# A helical minibinder against a Pleosporales RNase III domain protein

The binder covers a mostly helical surface on an RNase III domain-containing protein from Pleosporales. Polar residues near the target's N-terminus lie at one end, an acidic patch at the other, and between them are a tryptophan, histidines and several lysines and arginines. The 90-residue minibinder meets this surface with two helices. All structures and binding outcomes here come from computation, not from experiment.

Target sequence: MSYYESLQHQLHYTFHDTRLLEEAFIADGAVKSRNDLDTPPSGNKRLALIGDAVLRLSVLEEWFPGGGNTETGHNMIQEVGTNEKLKAVAEKWQLTKWLKENPCQAGKEAKTTLASTVEAIIGAVWFDCNRNLAEVQRLIKRLQA

Starting binder, the initial lead: SRKERIREAIELVEEMRKAVNGVYKIVTDPFNAINNILEELLEKSKDSKERKEIEKAMQILYKVNDIILDALYDTDDKLKELRYKLYRLL

Co-folded model of the target and the binder:
């Protein structure tokens, strides 16, 4: 059983390139535990930025056909992806099992690191599925269940 | 009016989508709990025959989950398409 097999079943997504998933689980400052010259300087933060953007797009794409006013769309964006909500997602799915943290920062996290991990997973799937928004929307729905 | 009936249909579609979303929630927590129990049993097991039986149980659990989630995703995708077509009729 591969290291990520259980997680991929829990997420209902199988990665084509698990290096993206590995990167998503590297917290800022955890570079020493990697044996890879391409380890990103900021850990998973770049993937998290992509994931944040894709999460917001996913929400708006769902809202748009309904024809509501832009205030409604704005409110939906503000409610999705708060650090508190994303931290709760990370806790529900026990993502810390795979998270590589800086040992010196173990008590520092907590909400921000967990939230970034969720966003980074969304970003990783975005690239791995070749930018298929429908696939990412299914992942997001799964994460928020 | 015609538009009122179409809006009523859209509301009913959204109620169906809420039901599908409810099933996501209902199945997710038991799946995760069972998976956690099986992983704990596997970590503590030293008997190779028992370990194989636990792994078989995990594979069945994964298969059940995949079947349910694929069906729920397909259903919600079709309901979204229906909602879009109804909006186009307004």
């Amino acid at each position: 059983m591969s290291y990520y097999e259980s997680l991929q079943h829990q997420l209902h997504y199988t990665f084509h390139d698990t290096r993206l998933l590995e990167e998503a689980f590297i917290a800022d400052g955890a570079v020493k535990s990697r044996n890879d010259l391409d380890t990103p300087p900021s850990g998973n933060k770049r993937l998290a930025l992509i994931g944040d953007a894709v999460l917001r797009l996913s929400v708006l794409e769902e809202w748009f056909p309904g024809g509501g006013n832009t205030e409604t769309g704005h409110n939906m964006i503000q409610e999705v992806g708060t650090n508190e909500k994303l931290k709760a997602v990370a806790e529900k799915w026990q993502l810390t099992k795979w998270l590589k943290e800086n040992p010196c920062q173990a008590g520092k996290e907590a909400k921000t690191t967990l939230a970034s991990t969720v966003e980074a997973i969304i970003g990783a799937v975005w690239f791995d599925c070749n930018r298929n928004l429908a696939e990412v929307q299914r992942l997001i729905k799964r994460l928020q269940a | 009016s015609r538009k009122e009936r179409i809006r009523e249909a859209i509301e009913l579609v959204e109620e169906m989508r809420k039901a599908v979303n409810g099933v996501y929630k209902i199945v997710t927590d038991p799946f995760n709990a069972i998976n956690n129990i099986l992983e704990e049993l596997l970590e503590k097991s030293k008997d190779s025959k028992e370990r194989k039986e636990i792994e078989k149980a995990m594979q069945i659990l994964y298969k059940v989950n995949d079947i349910i989630l694929d069906a729920l995703y397909d259903t919600d995708d079709k309901l979204k398409e229906l909602r879009y077509k109804l909006y186009r009729l307004l």

## The polar contacts

The first variant changes E to H at position 39, D to E at position 66 and D to R at position 77. Binder E39 contacts target S6 and K97, D66 hydrogen-bonds to target H12, and D77 grazes target R138. Once these mutations are made, the predicted interaction is severely undermined, and all are dropped. The binder has no reliable placement, so new contacts cannot be read. Losing acids near basic target residues is a plausible cause.

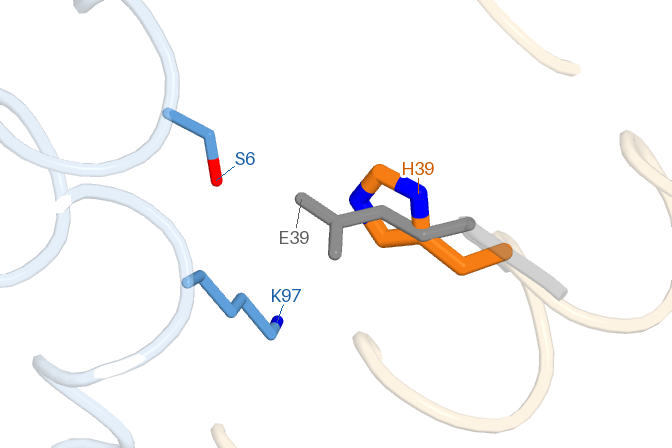
E to H at position 39, overlaid on the earlier design's pose near target S6 and K97, with the old side chain gray, the new one orange and target residues blue. Only one of the repeated predictions is pictured each time, with dashes for its possible hydrogen bonds; the text counts only contacts that most of the models share.

## Side chains facing K141, H9 and W93

Next is Y to M at position 24, where the helix 1 tyrosine rests against target K141. Introduced into this binder, it is a predicted improvement for binding and becomes the current lead. M24 touches both K141 and A145, while binder K80 and R83 gain contacts at target E61 and E62. A flexible side chain may let the helices settle better.

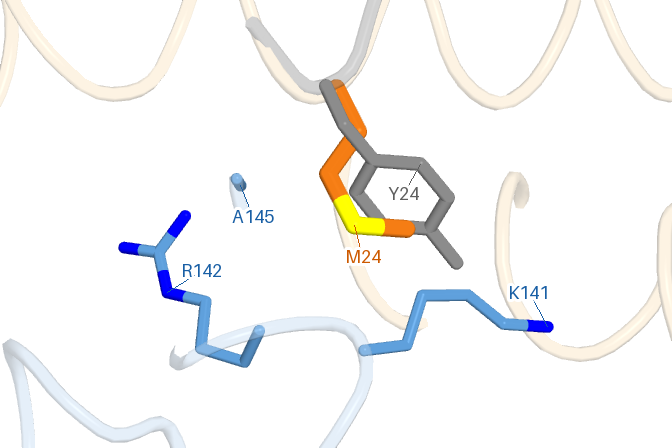
Y to M at position 24, with target K141, R142 and A145.

In helix 2, Y to F at position 62 alters a ring lying against target H9. At a quick pass it seems binding-neutral in the prediction, and it is not kept here. F62 retains the contact, suggesting that the hydroxyl contributes little.

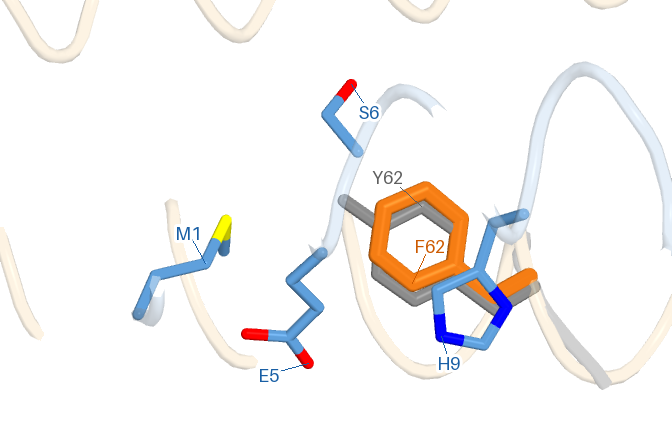
Y to F at position 62, with target M1, E5, S6 and H9.

N to L at position 32 replaces an asparagine touching target W93. In this variant, predicted recognition of the target is better, and it becomes the current lead. L32 reaches Q10 and K92 as well as W93. Leucine probably suits the indole ring and the lysine's hydrocarbon stem better than an amide does.

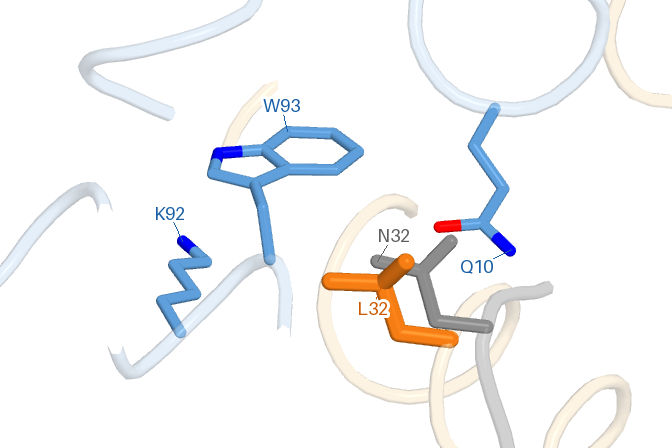
N to L at position 32, with target Q10, K92 and W93.

## The basic helix and its flanks

Three helix 2 mutations come together: L to Y at position 69, Y to M at position 73 and Y to D at position 84. Binder L69 touches target H12 and R142, Y73 touches H12 and R138, and Y84 touches P65. With these in place, the modelled interaction is roughly preserved, and the current lead stays. Y69 keeps only R142, M73 meets R138 and K141, and D84 hardly reaches P65. Binder M24 also loses its contacts. Gains and losses may be cancelling.

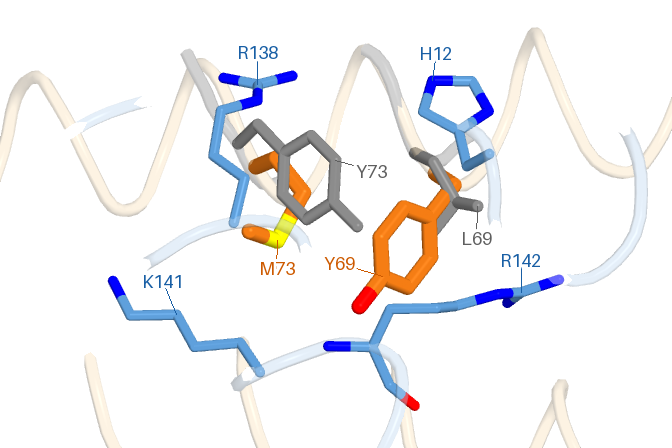
Y to M at position 73 and L to Y at position 69, with target H12, R138, K141 and R142.

L to N at position 32 removes the leucine against target Q10, K92 and W93, while D to E at position 76 lengthens an acid paired with K141. The pair is a predicted setback and is discarded. E76 keeps its salt bridge, but N32 touches only W93. The earlier result at position 32 points to the lost leucine, though E76 may contribute.

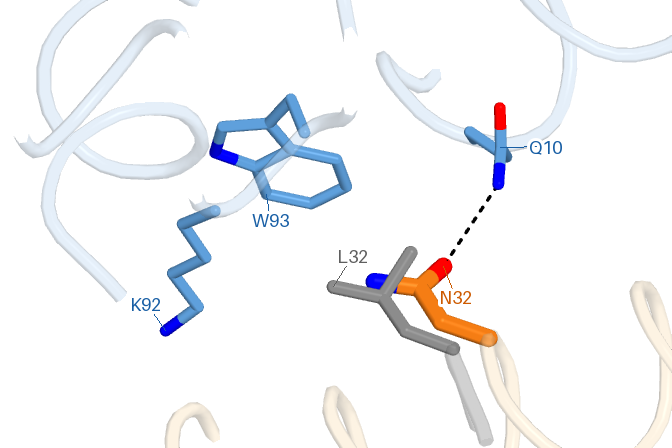
L to N at position 32, with target Q10, K92 and W93.

The next variant has R to N at position 17, T to E at position 28 and D to W at position 77. Binder R17 pairs with target E62, and D77 now pairs with R138. T28 sits against W93 and A145 and hydrogen-bonds to R142. The set seems to hurt predicted binding badly and is dropped. N17 and W77 find no lasting partner, and E28 contacts K92 and W93 but gives up R142 and A145. The lost salt bridges are likely costly, but the effects cannot be separated.

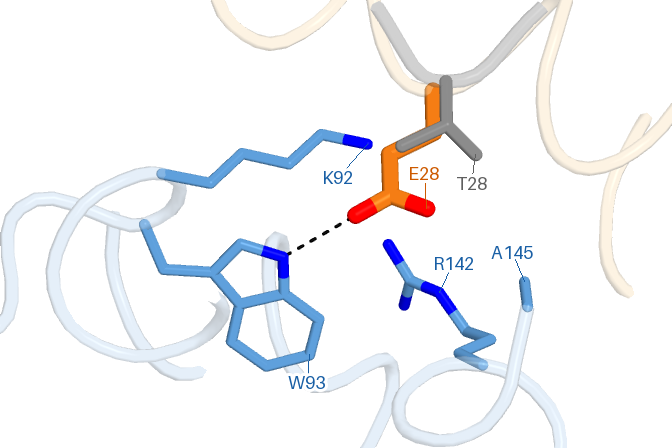
T to E at position 28, with target K92, W93, R142 and A145.

Another combines R to V at position 17, E to D at position 39 and D to Q at position 70. The original residues contact target E62, S6 and K97, and H12, respectively. Predicted recognition is poorer, so the current lead stays. V17 loses E62, D39 holds K97 but not S6, and Q70 only brushes H12. These polar losses may add up.

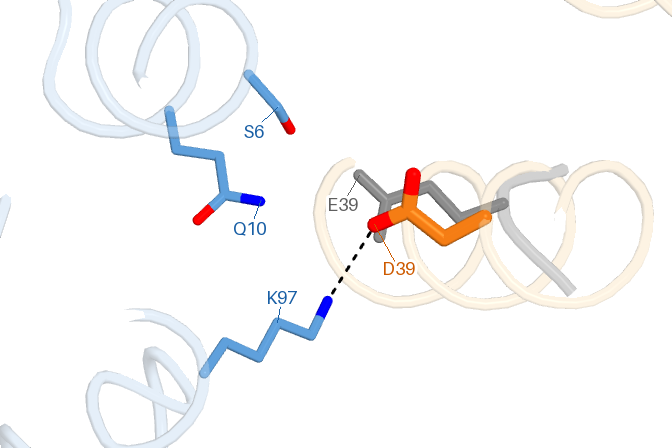
E to D at position 39, with target S6, Q10 and K97.

T to D at position 28 comes with D to N at position 66, altering the threonine against target W93, R142 and A145 and the aspartate bonded to H12. Once both are made, the computed interaction is undermined, and neither is kept. N66 still bonds to H12, and D28 forms salt bridges with K92 and R142 but leaves A145. Binder D29 and L32 lose K92, so the new acid may simply compete with its neighbours.

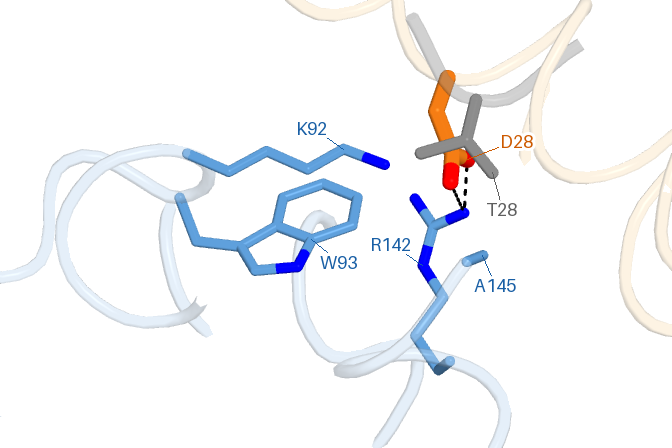
T to D at position 28, with target K92, W93, R142 and A145.

## Around H12, R142 and Q10

Y to F at position 62 and Y to M at position 73 return, joined by N to D at position 65. The tyrosines lie against target H9 and against H12 and R138, respectively, while N65 hydrogen-bonds to R142 and the H9 backbone. Together they are a predicted improvement, and all three enter the current lead. F62 keeps H9, M73 lies along R138 and R142, and D65 forms a salt bridge with R142. That charge pair is a plausible contributor, although it is never tested alone.

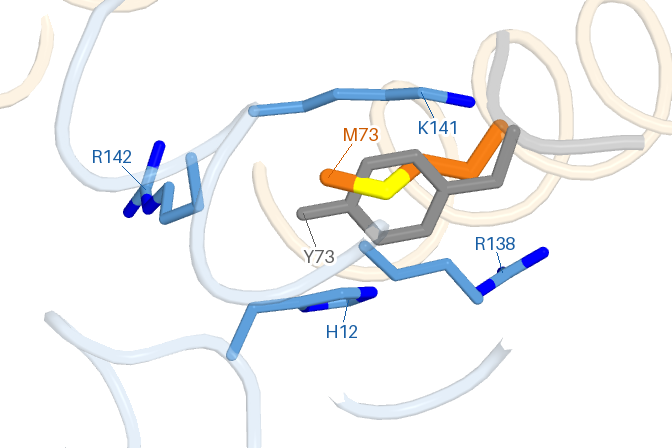
Y to M at position 73, with target H12, R138, K141 and R142.

E to D at position 39 shortens the partner of target K97, and M to W at position 73 enlarges the residue against R138 and R142. The pair seems to hurt modelled binding and is set aside. D39 keeps its salt bridge and W73 even adds H12, so the contacts do not explain the decline.

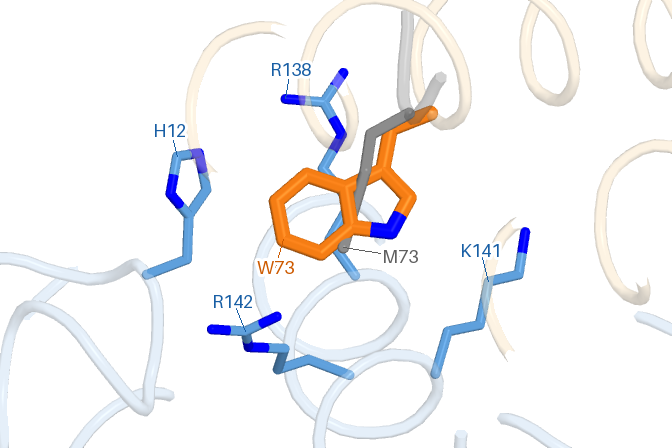
M to W at position 73, with target H12, R138, K141 and R142.

N to L at position 35 is paired with Y to D at position 84. Binder N35 now only skims target S6 and Q10, and Y84 rests on P65. In this variant, predicted recognition is better, and both mutations join the current lead. L35 settles against Q10, while D84 largely leaves P65. Binder F31, M58 and Q59 gain contacts with target Q10, M1 and E5, respectively. Closer seating at this end may explain the gain, but neither mutation is isolated.

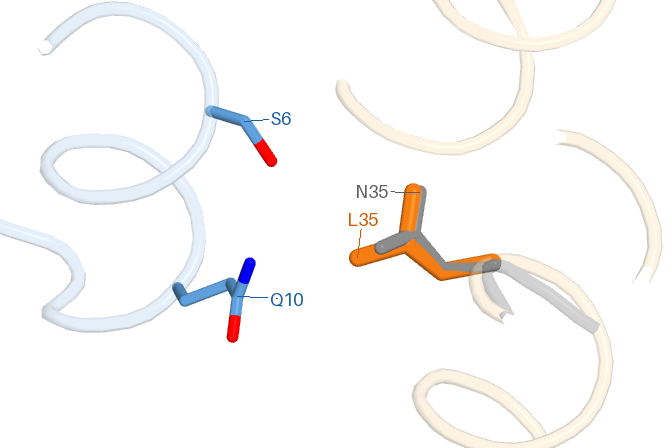
N to L at position 35, with target S6 and Q10.

L to Y at position 69 is now tried alone, replacing the leucine against target H12 and R142. Once it is made, the predicted interaction is undermined, and leucine stays. Y69 touches the same residues and binder D65 gains a bond to H12, but binder Q59, D70 and K80 lose hydrogen bonds. The larger ring may disturb the fit, a cost that accompanying mutations could have masked earlier.

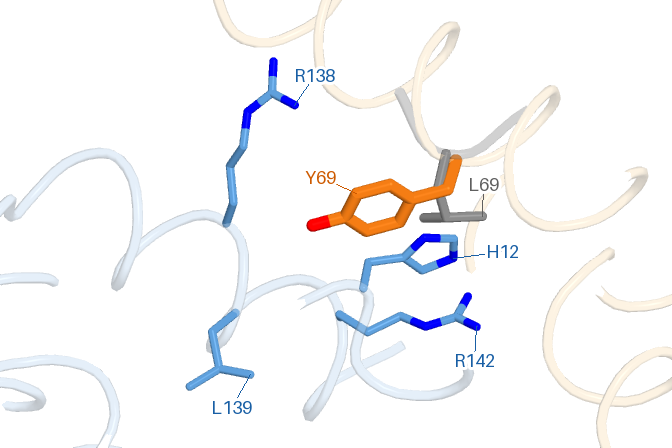
L to Y at position 69, with target H12, R138, L139 and R142.

The same L to Y at position 69 is then combined with E to P at position 39, which removes the acid paired with target K97. This is a large predicted setback, and both are rejected. Y69 again touches H12 and R142, P39 has no stable partner, and binder F31 and M58 lose contacts. The steeper drop implicates proline, which cannot form the salt bridge and tends to disrupt helices.

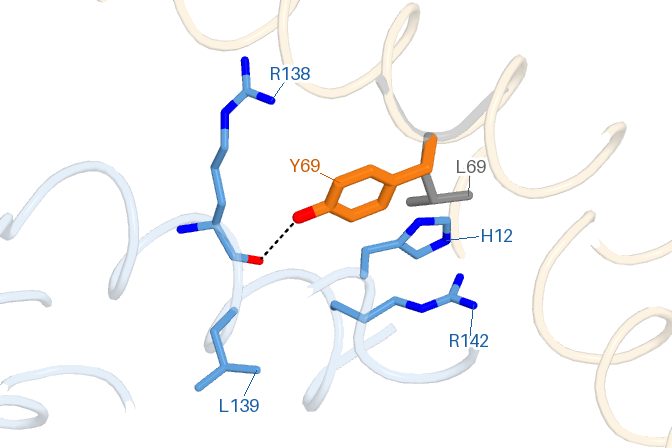
L to Y at position 69, with target H12, R138, L139 and R142.

## Along helices 1 and 2

I to T at position 26 changes a helix 1 residue with no persistent target contact. It seems binding-neutral in the prediction and is not adopted. T26 also makes no lasting contact, which probably explains the indifference.

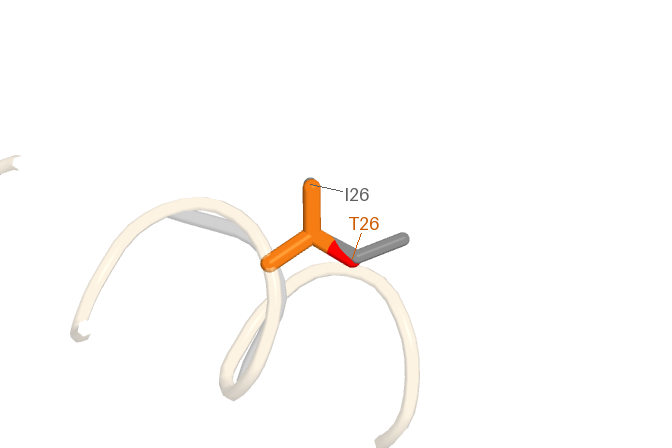
I to T at position 26, with no target residue close enough to be drawn.

R to Q at position 83 replaces an arginine paired with target E62. Predicted recognition is essentially intact, and the current lead stays. Q83 loses that contact, and binder K80 loses its bond to target Q137. Binder R17 and K80 also serve E62, which may make R83 dispensable.

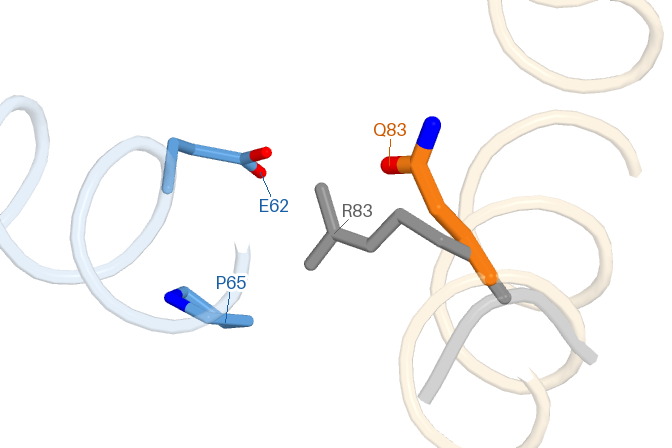
R to Q at position 83, with target E62 and P65.

M to R at position 73 replaces a methionine that now touches target H12, R138 and R142. Once it is made, the predicted interaction is sharply undermined, and methionine stays. R73 hydrogen-bonds to H12 and the R138 backbone, but binder D74 and D77 lose salt bridges to R138 and K141. A positive charge probably suits this basic patch poorly.

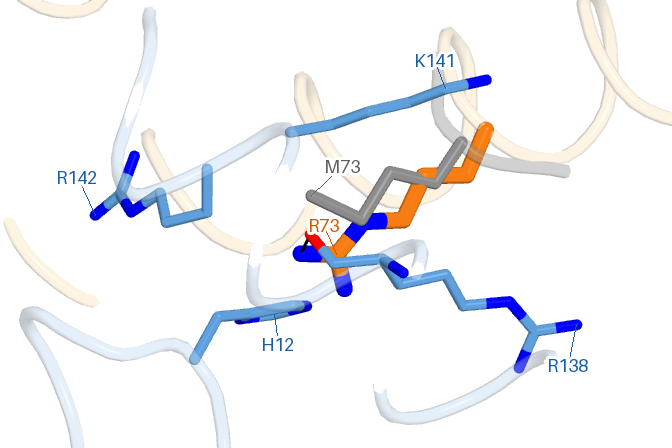
M to R at position 73, with target H12, R138, K141 and R142.

## What the target favors

The best design carries M24, L32, L35, F62, D65, M73 and D84, and is predicted to bind far better than the start, with a confidently modelled interface.

Final sequence: SRKERIREAIELVEEMRKAVNGVMKIVTDPFLAILNILEELLEKSKDSKERKEIEKAMQILFKVDDIILDALMDTDDKLKELRDKLYRLL

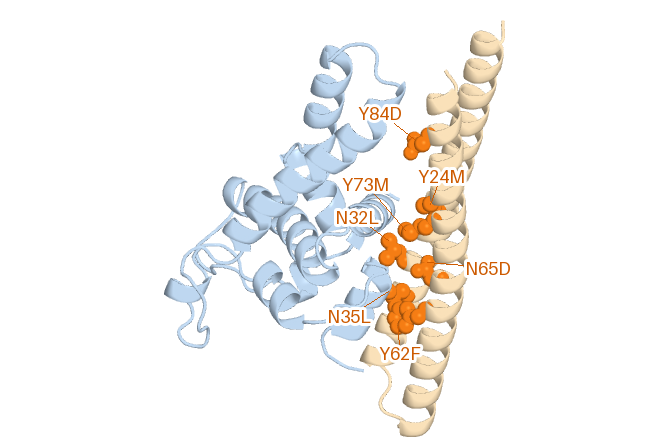
The final complex, with the target pale blue, the binder pale orange and side chains that differ from the start as orange spheres.

The predictions favor moderately sized nonpolar side chains surrounded by complementary charges. On helix 1, leucine at binder position 32 covers target K92 and W93, and the leading design adds leucine at 35 against Q10. Methionine is preferred to tyrosine at 24, although its direct contacts do not persist. On helix 2, either aromatic ring tried at 62 serves H9, while L69 and M73 lie against H12 and R142.

Around these, the favored design keeps acids at binder positions 65, 74, 76 and 77 for target R138, K141 and R142. D66 and D70 bond to H12, and D29 and E39 pair with K92 and K97. Binder R17 and K80 meet the acidic patch at target E62, while positions 26 and 83 tolerate the substitutions tried.

The predictions argue most directly against arginine at 73, tyrosine at 69 and proline at 39. Acids at 28, tryptophan at 73 and replacements for R17 or D77 also look unfavorable, but appear only alongside other mutations.